# Designing a minibinder for a bacterial SDR family NAD(P)-dependent oxidoreductase

Target sequence: MKTIFITGASRGFGKLWVEALLKRGDNVAATSRTIAAYKDLTEQYPTQFLPIQLDITDKKAVTEAVNNAHRHFGSLDVVINNAGYGLFGAIEEAGEQETKDIFEANVFGTLWVTQAALPIFRAQKSGHIIQLSSVLGVWTLPGQTSAN

Starting binder sequence: DPTLVRILMFVDDLLVEITVEIKPGEIVTKTVKVDGFTVTVRARREGNNIIARTVITSDDPDDDFRLEIDNLITV

Computed backbone of the complex, before any changes:
Amino acid sequence: MKTIFITGASRGFGKLWVEALLKRGDNVAATSRTIAAYKDLTEQYPTQFLPIQLDITDKKAVTEAVNNAHRHFGSLDVVINNAGYGLFGAIEEAGEQETKDIFEANVFGTLWVTQAALPIFRAQKSGHIIQLSSVLGVWTLPGQTSAN
Amino acid sequence: DPTLVRILMFVDDLLVEITVEIKPGEIVTKTVKVDGFTVTVRARREGNNIIARTVITSDDPDDDFRLEIDNLITV
Repeated sequence: MKTIFITGASRGFGKLWVEALLKRGDNVAATSRTIAAYKDLTEQYPTQFLPIQLDITDKKAVTEAVNNAHRHFGSLDVVINNAGYGLFGAIEEAGEQETKDIFEANVFGTLWVTQAALPIFRAQKSGHIIQLSSVLGVWTLPGQTSAN
Repeated sequence: DPTLVRILMFVDDLLVEITVEIKPGEIVTKTVKVDGFTVTVRARREGNNIIARTVITSDDPDDDFRLEIDNLITV
């Protein structure tokens, strides 16, 4: 049994993953901009599944969502950065503002999730990040160079 | 044809880039040491996808920290 945090999993490939993980007996916290998409899973798996409404571009909200999942299940084993998969195709067709929004969701949102999870992984001395990307991923190692 | 893959990470303030050249069917492994951690990247190409696994462990023998990062990169 593992505790998994996955972003943007209300439909498509991400939803298939969430369903498979829940059937396997794992705990899953899944984010979406709208929570209604998770109603069936919430009813079917009331103890294993935690739906979280989240705008992944809001760093403070991301930090709270990750911490909420950790507190709710008591551990955090896997983070799946699924939101923003397919960025490359959308950039080719997007206008300037849409391009900025796509980068903010795909690059910075992924970074915020990773940053929020690293202190938890460091305290547990273990963690697993699964990054879905059409560009190279960006992440930071836990810990600062000083005791502060 | 070989594919050049750049994997970027931040270690504190430093941007670390790990660049590998991957031929179809090839598995490439690269190890670097960064700020007291050992970072090992193992990457392969499957069709239009690059699958990379990065394992990060502490160089302190009393610290059993282990972080695994899997990337699926569509090219």

All structures and binding effects described here are predicted by computation, and none has been measured.

## Binder strand 6 and its surroundings

Q: What does Asp12Leu + Phe37Trp + Leu67Tyr do to the starting binder?

A: It is predicted to be damaging. In the starting design, binder Leu67 on strand 6 rests against target Phe121, Gly127 and Ile129. Binder Phe37 only grazes target Arg122, and loop residue Asp12 has no lasting partner. The variant cannot be placed reliably on the target. Tyrosine may be too bulky or polar for the leucine's niche, though any of the three substitutions could be responsible.

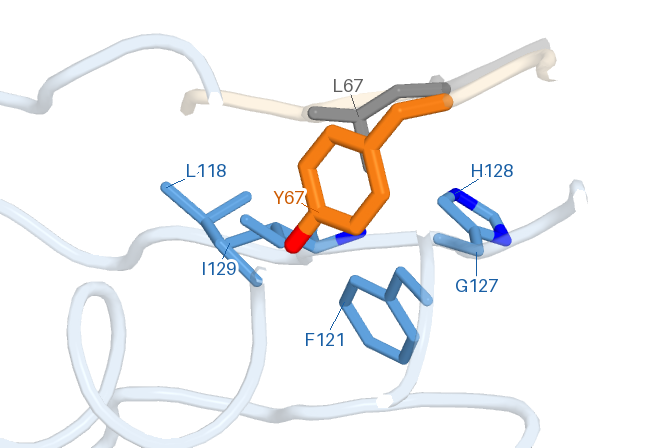
Leu67Tyr laid onto the earlier pose near target Phe121, Gly127 and Ile129, with the old side chain gray, the new one orange and target residues blue. Dashes in these pictures mark polar contacts in a single prediction; a bond that most other predictions lack is treated as absent in the text.

Q: How does Glu68Asn + Ile69Phe, further along strand 6, fare?

A: This is a poorer predicted binder, with no dependable pose. Binder Glu68 normally forms backbone hydrogen bonds with target Gly127 and Ile129, as paired β-strands do, and leans on target His128. Binder Ile69 meets target Ile129. Asparagine favors strands less than glutamate and phenylalanine needs more room than isoleucine, so either might disturb the pairing.

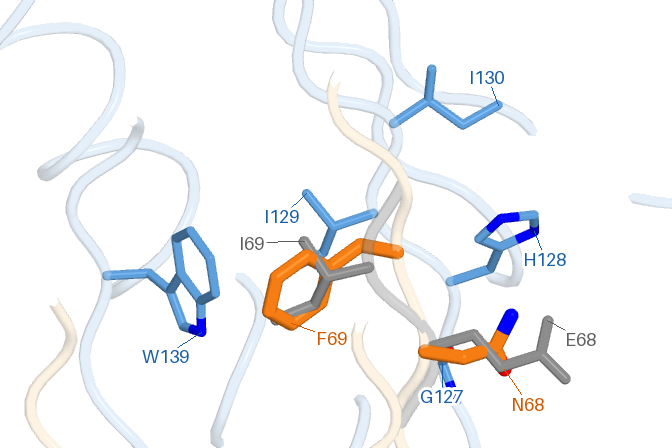
Glu68Asn + Ile69Phe laid onto the earlier pose beside target His128 and Ile129.

Q: What about Leu8Val + Asp35Asn, on strand 1 and in a loop?

A: The pair is predicted to be neutral. Neither original residue holds the target steadily, nor does the new Asn35. In a shifted pose, binder Val8 brushes target Thr140, Leu141 and Pro142, while binder Asn71 loses its contact with target Gln131. The starting design remains the incumbent, the best so far.

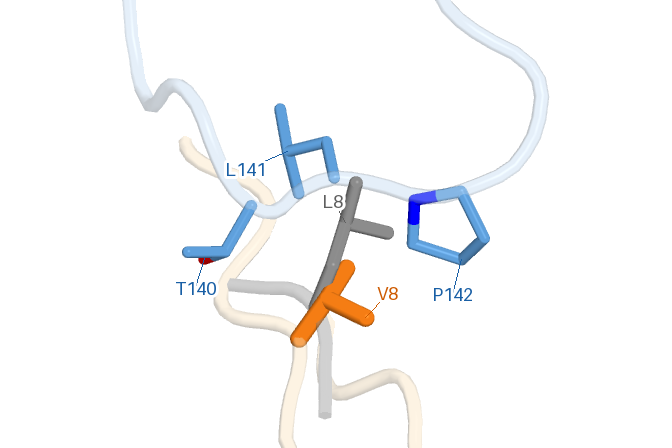
Leu8Val near target Thr140, Leu141 and Pro142, with the old binder laid onto the new pose.

Q: Does Met9Ile + Phe65Leu + Ile73Val change the picture?

A: These substitutions are predicted to be harmful, and leave the pose uncertain. Binder Phe65, in the loop before strand 6, lies against target Phe121, Arg122 and Lys125. Binder Met9 has no regular contact, and Ile73 just skims target Ser133, Ser134 and Leu136. Losing the ring is a plausible cause, since leucine offers no broad, flat face.

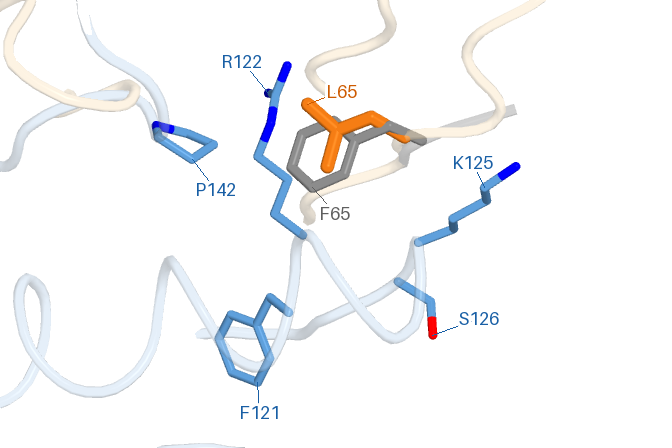
Phe65Leu laid onto the earlier pose by target Phe121, Arg122 and Lys125.

Q: What follows from Phe37Ile + Leu67Val + Asp70Thr?

A: A predicted loss follows, without a trustworthy pose. Valine may fall short of the target Phe121 ring that binder Leu67 reaches. Binder Asp70 hydrogen-bonds to target His128, besides pairing its backbone with target Ile129 and Gln131, and neutral threonine may suit the histidine less. The faint contact of binder Phe37 is also at stake.

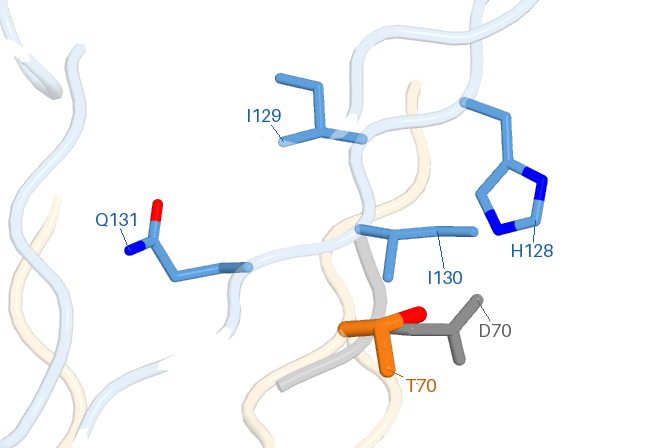
Asp70Thr laid onto the earlier pose beside target His128, Ile129 and Gln131.

Q: And Arg6Val + Asp70Ile + Ile73Leu?

A: This variant is predicted to be deleterious, and its placement is unresolved. Binder Arg6 and Ile73 have only glancing contacts to lose, both involving target Leu136. Isoleucine at 70, however, has no side-chain group that can hydrogen-bond to target His128. That suggests the aspartate matters, although it is never replaced alone.

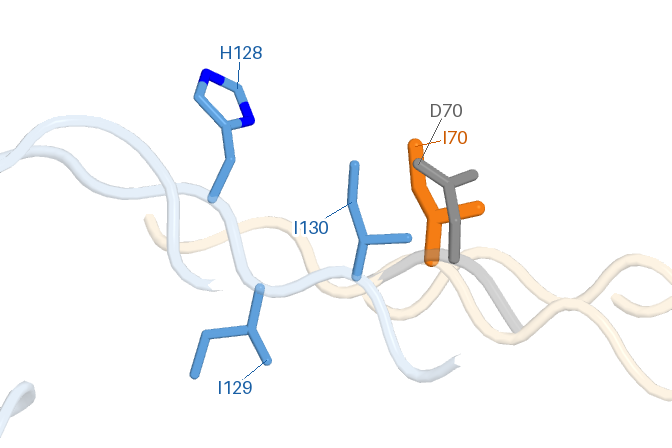
Asp70Ile with target His128, Ile129 and Ile130.

Q: What is the effect of Leu8Pro + Leu72Phe?

A: It is a large predicted gain, and this variant becomes the incumbent. Binder Leu72 was held by backbone hydrogen bonds to target Gln131 and Ser133. Phe72 keeps those and lays its ring against target Ile130 and Leu132. The pose moves, and binder Pro8 meets target Trp139, where Leu8 had no steady partner. Both substitutions plausibly bury more nonpolar surface, so the credit cannot be divided.

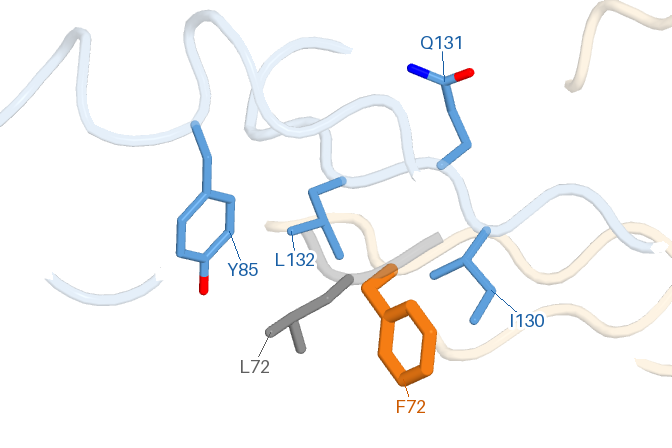
Leu72Phe with target Ile130, Gln131 and Leu132.

## The binder's loop at position 65 and strand 2

Q: What happens with Phe65Asp alone?

A: It is predicted to be severely damaging, and no credible pose remains. Aspartate might seem a good match for target Arg122 and Lys125. But binder Phe65 also touches target Phe121, and those basic side chains have long hydrocarbon stems. The inference is that this spot needs a broad nonpolar surface more than a complementary charge.

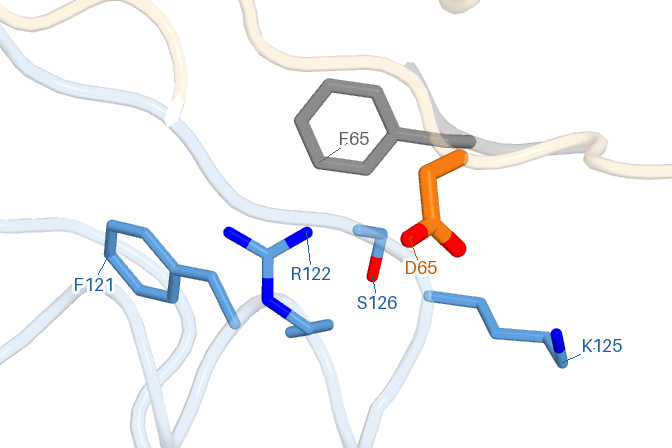
Phe65Asp near target Phe121, Arg122 and Lys125.

Q: How does Thr19Arg, on strand 2, compare?

A: It is predicted to be beneficial and is carried forward. Neither threonine nor arginine engages the target steadily. The pose shifts and binder Asp70 gains contact with target Ile130, so the effect seems indirect, and the contacts do not reveal how it arises.

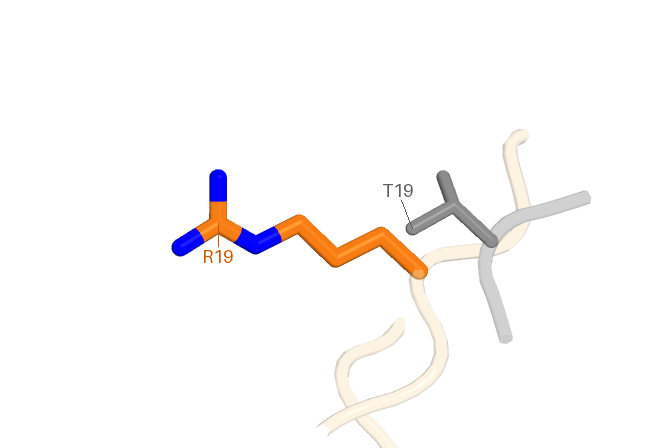
Thr19Arg, with no target residue close enough to be drawn.

## The far end of binder strand 6 and strand 1

Q: What does Thr74Ile do on its own?

A: It yields a poorer predicted binder. In the incumbent, binder Thr74 only grazes target Phe88. Ile74 forms backbone hydrogen bonds with target Ser133 and Val135, but binder Asp70 parts from target Ile130. Extra pairing at the strand's end apparently does not guarantee a better fit overall.

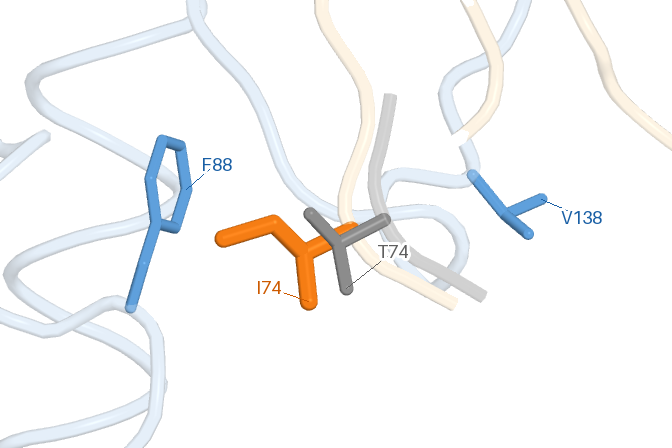
Thr74Ile near target Phe88 and Val138.

Q: Where does Phe72Leu + Ile73Asn lead?

A: It leads to a predicted loss. Back as leucine, binder position 72 gives up its packing against target Ile130 and Leu132 and its backbone bond to target Ser133, keeping only the bond to Gln131. Binder Asn73 skims target Ser133 through Gly137, where Ile73 grazed Ser134 and Gly137. In the altered pose, binder Asp70 also leaves target Ile130. This supports a role for the ring without isolating it.

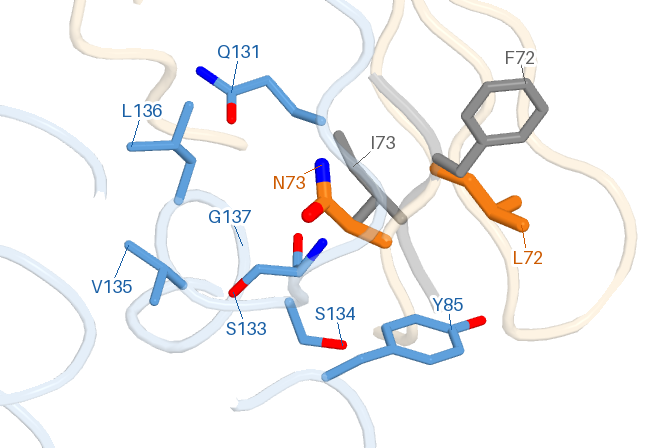
Phe72Leu + Ile73Asn along target Gln131 to Gly137.

Q: What comes of Pro8Arg + Phe10Tyr on strand 1?

A: The pair is predicted to be very harmful. In the incumbent, binder Pro8 touches target Leu136, and binder Phe10 nestles against Leu111, Thr114, Gln115 and Leu118 on a target helix. Neither replacement keeps a stable contact. As the pose shifts, the salt bridge to target Lys125 passes from binder Asp63 to Asp64, and binder Asp70 loses target Ile130. A charge and a hydroxyl probably suit these largely nonpolar surfaces badly, though their separate effects are unknown.

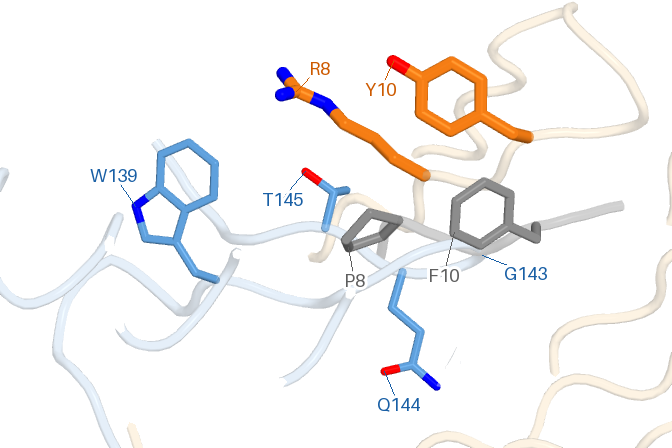
Pro8Arg + Phe10Tyr near target Trp139 and Gln144, with the old binder laid onto the new pose.

Q: How about Val5Tyr + Arg6Ser, earlier on that strand?

A: This is predicted to be deleterious. Binder position 5 has no consistent contact before or after. Ser6 lacks the light touch of binder Arg6 on target Leu136, Gly137 and Thr140, and binder Asp70 slips from target Ile130. Such small changes explain the outcome only in part.

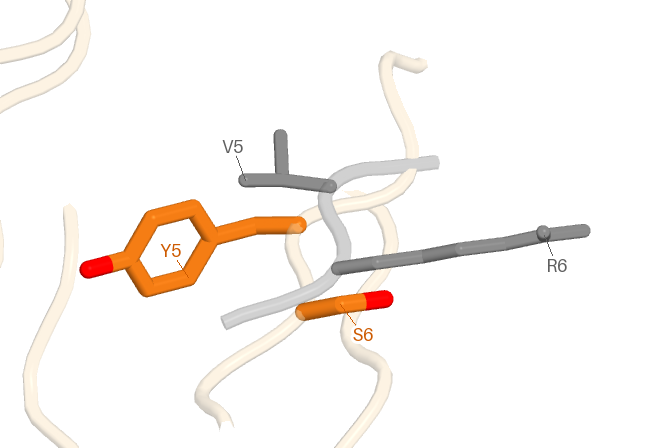
Val5Tyr + Arg6Ser, with the old binder laid onto the new pose and no target residue near enough to be drawn.

Q: What does Asn71Trp bring to strand 6?

A: It brings a large predicted loss. Binder Trp71 presses against target Gln131, which Asn71 only brushed. Elsewhere, binder Phe10 loses target Thr114 and binder Asp70 loses target Ile130. The bulky indole may gain its own contact by prying at others.

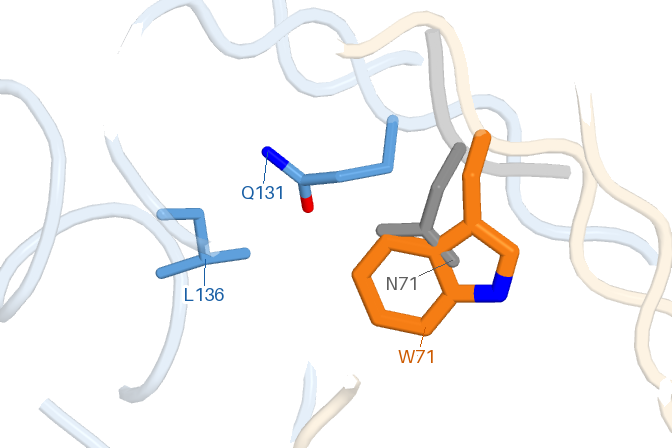
Asn71Trp near target Gln131 and Leu136.

## Both ends of binder strand 6 and the start of strand 1

Q: How does Asp64Gln + Phe65Glu + Phe72His perform?

A: It is a far poorer predicted binder, with no reliable placement. Binder Asp64 was only lightly touching target Lys125, but both phenylalanines were well seated. Glutamate at 65 presumably shares the problem of aspartate, and histidine at 72 is a polar substitute beside target Ile130 and Leu132.

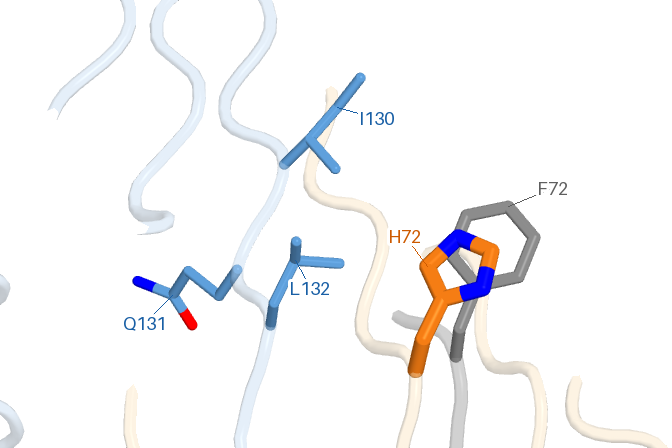
Phe72His with target Ile130, Gln131 and Leu132.

Q: What is the result of Leu4Phe + Ile69Phe + Phe72Tyr?

A: The combination is predicted to be damaging. Binder Phe69 still meets target Ile129, and Tyr72 retains the packing and backbone bonds of Phe72. Binder position 4 loses a faint touch on target Gln144. The shifted pose even brings binder Pro8, Leu15 and Asp70 against target Trp139, Leu141 and His128, respectively. The contacts do not account for this outcome.

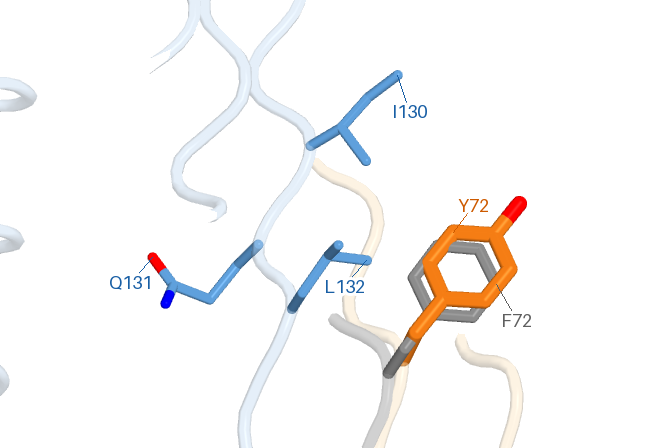
Phe72Tyr with target Ile130, Gln131 and Leu132.

Q: What does Val5His do by itself?

A: It is predicted to be harmful, although neither side chain holds the target. The pose moves, with binder Thr74 gaining a backbone bond to target Ser133 and binder Asp70 losing target Ile130. Valine may help shape strand 1 in a way that histidine and tyrosine do not.

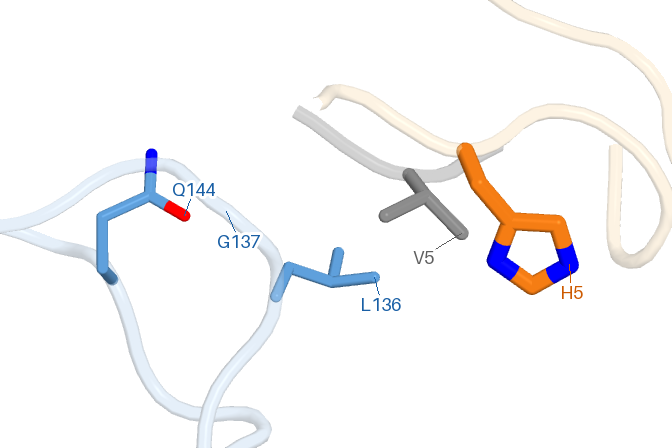
Val5His near target Leu136, Gly137 and Gln144.

Q: What happens with Arg6Pro + Arg45Phe + Thr74Ile?

A: This variant is predicted to be advantageous and replaces the incumbent. Binder Pro6 settles against target Trp139, where Arg6 had only glancing contacts nearby. Position 45, on binder strand 4, has no steady partner either way. Binder Ile74 again pairs with target Ser133 and Val135, and now also touches target Tyr85. In the new pose, binder Pro8 reaches target Leu141 and binder Ile73 reaches target Val135. Since Thr74Ile alone was a predicted loss, the gain depends on one or both accompanying substitutions, perhaps through repositioning of the binder.

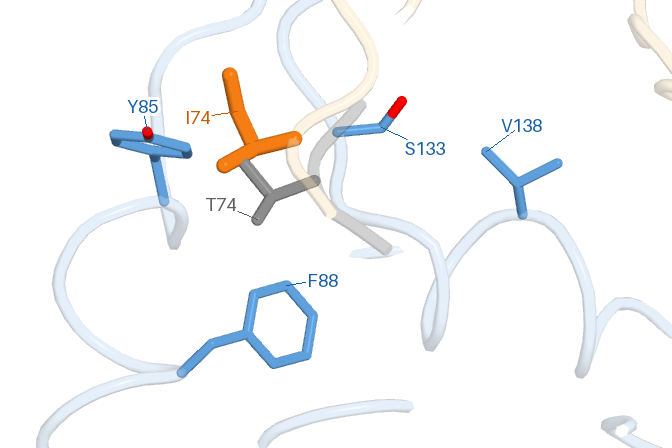
Thr74Ile with target Tyr85, Phe88, Ser133 and Val138.

## What this target wants from a binder

The best design overall carries Arg6Pro + Leu8Pro + Thr19Arg + Arg45Phe + Leu72Phe + Thr74Ile. It is a far better predicted binder than the starting design, with a confidently modelled interface.

Final binder sequence: DPTLVPIPMFVDDLLVEIRVEIKPGEIVTKTVKVDGFTVTVRARFEGNNIIARTVITSDDPDDDFRLEIDNFIIV

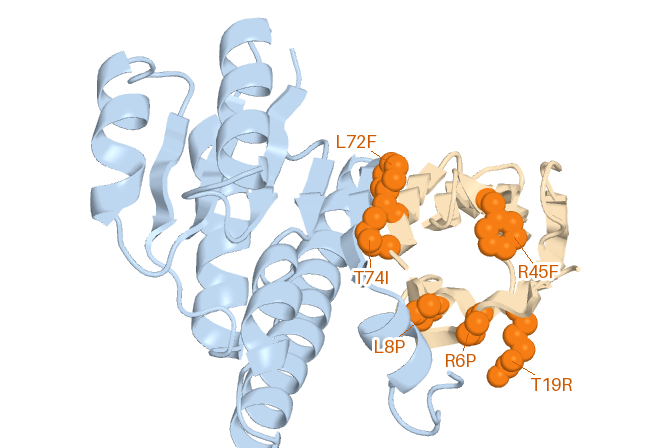
The whole final complex, with the target pale blue, the binder pale orange and side chains that differ from the start as orange spheres.

The predictions favor a binder strand, residues 66 to 74, whose backbone pairs with the target from Lys125 to Val135. They favor phenylalanine at three binder positions: 65 against target Phe121, Arg122 and Lys125, 72 against target Ile130, and 10 against the target helix from Leu111 to Leu118. Of these, only position 65 is tested alone.

The favored design keeps aliphatic binder Leu67 and Ile69 over target Ile129. It places its acids beside suitable partners, with binder Asp70 at target His128 and binder Asp63 bridging to target Arg122 and Lys125. Compact nonpolar side chains complete the interface: binder Pro6 and Pro8 meet target Trp139, Val138 and Leu141, while binder Ile73, Ile74 and Val75 cover target Val135 and Tyr85. Binder Arg19 is also favored, apparently indirectly.

The predictions argue most directly against aspartate at binder position 65, tryptophan at 71, histidine at 5, and isoleucine at 74 without its accompanying substitutions. Combined variants also caution against making binder positions 8, 10 or 72 more polar, or replacing binder Leu67 or Asp70. Throughout, they favor an added contact only when the rest of the interface stays well seated.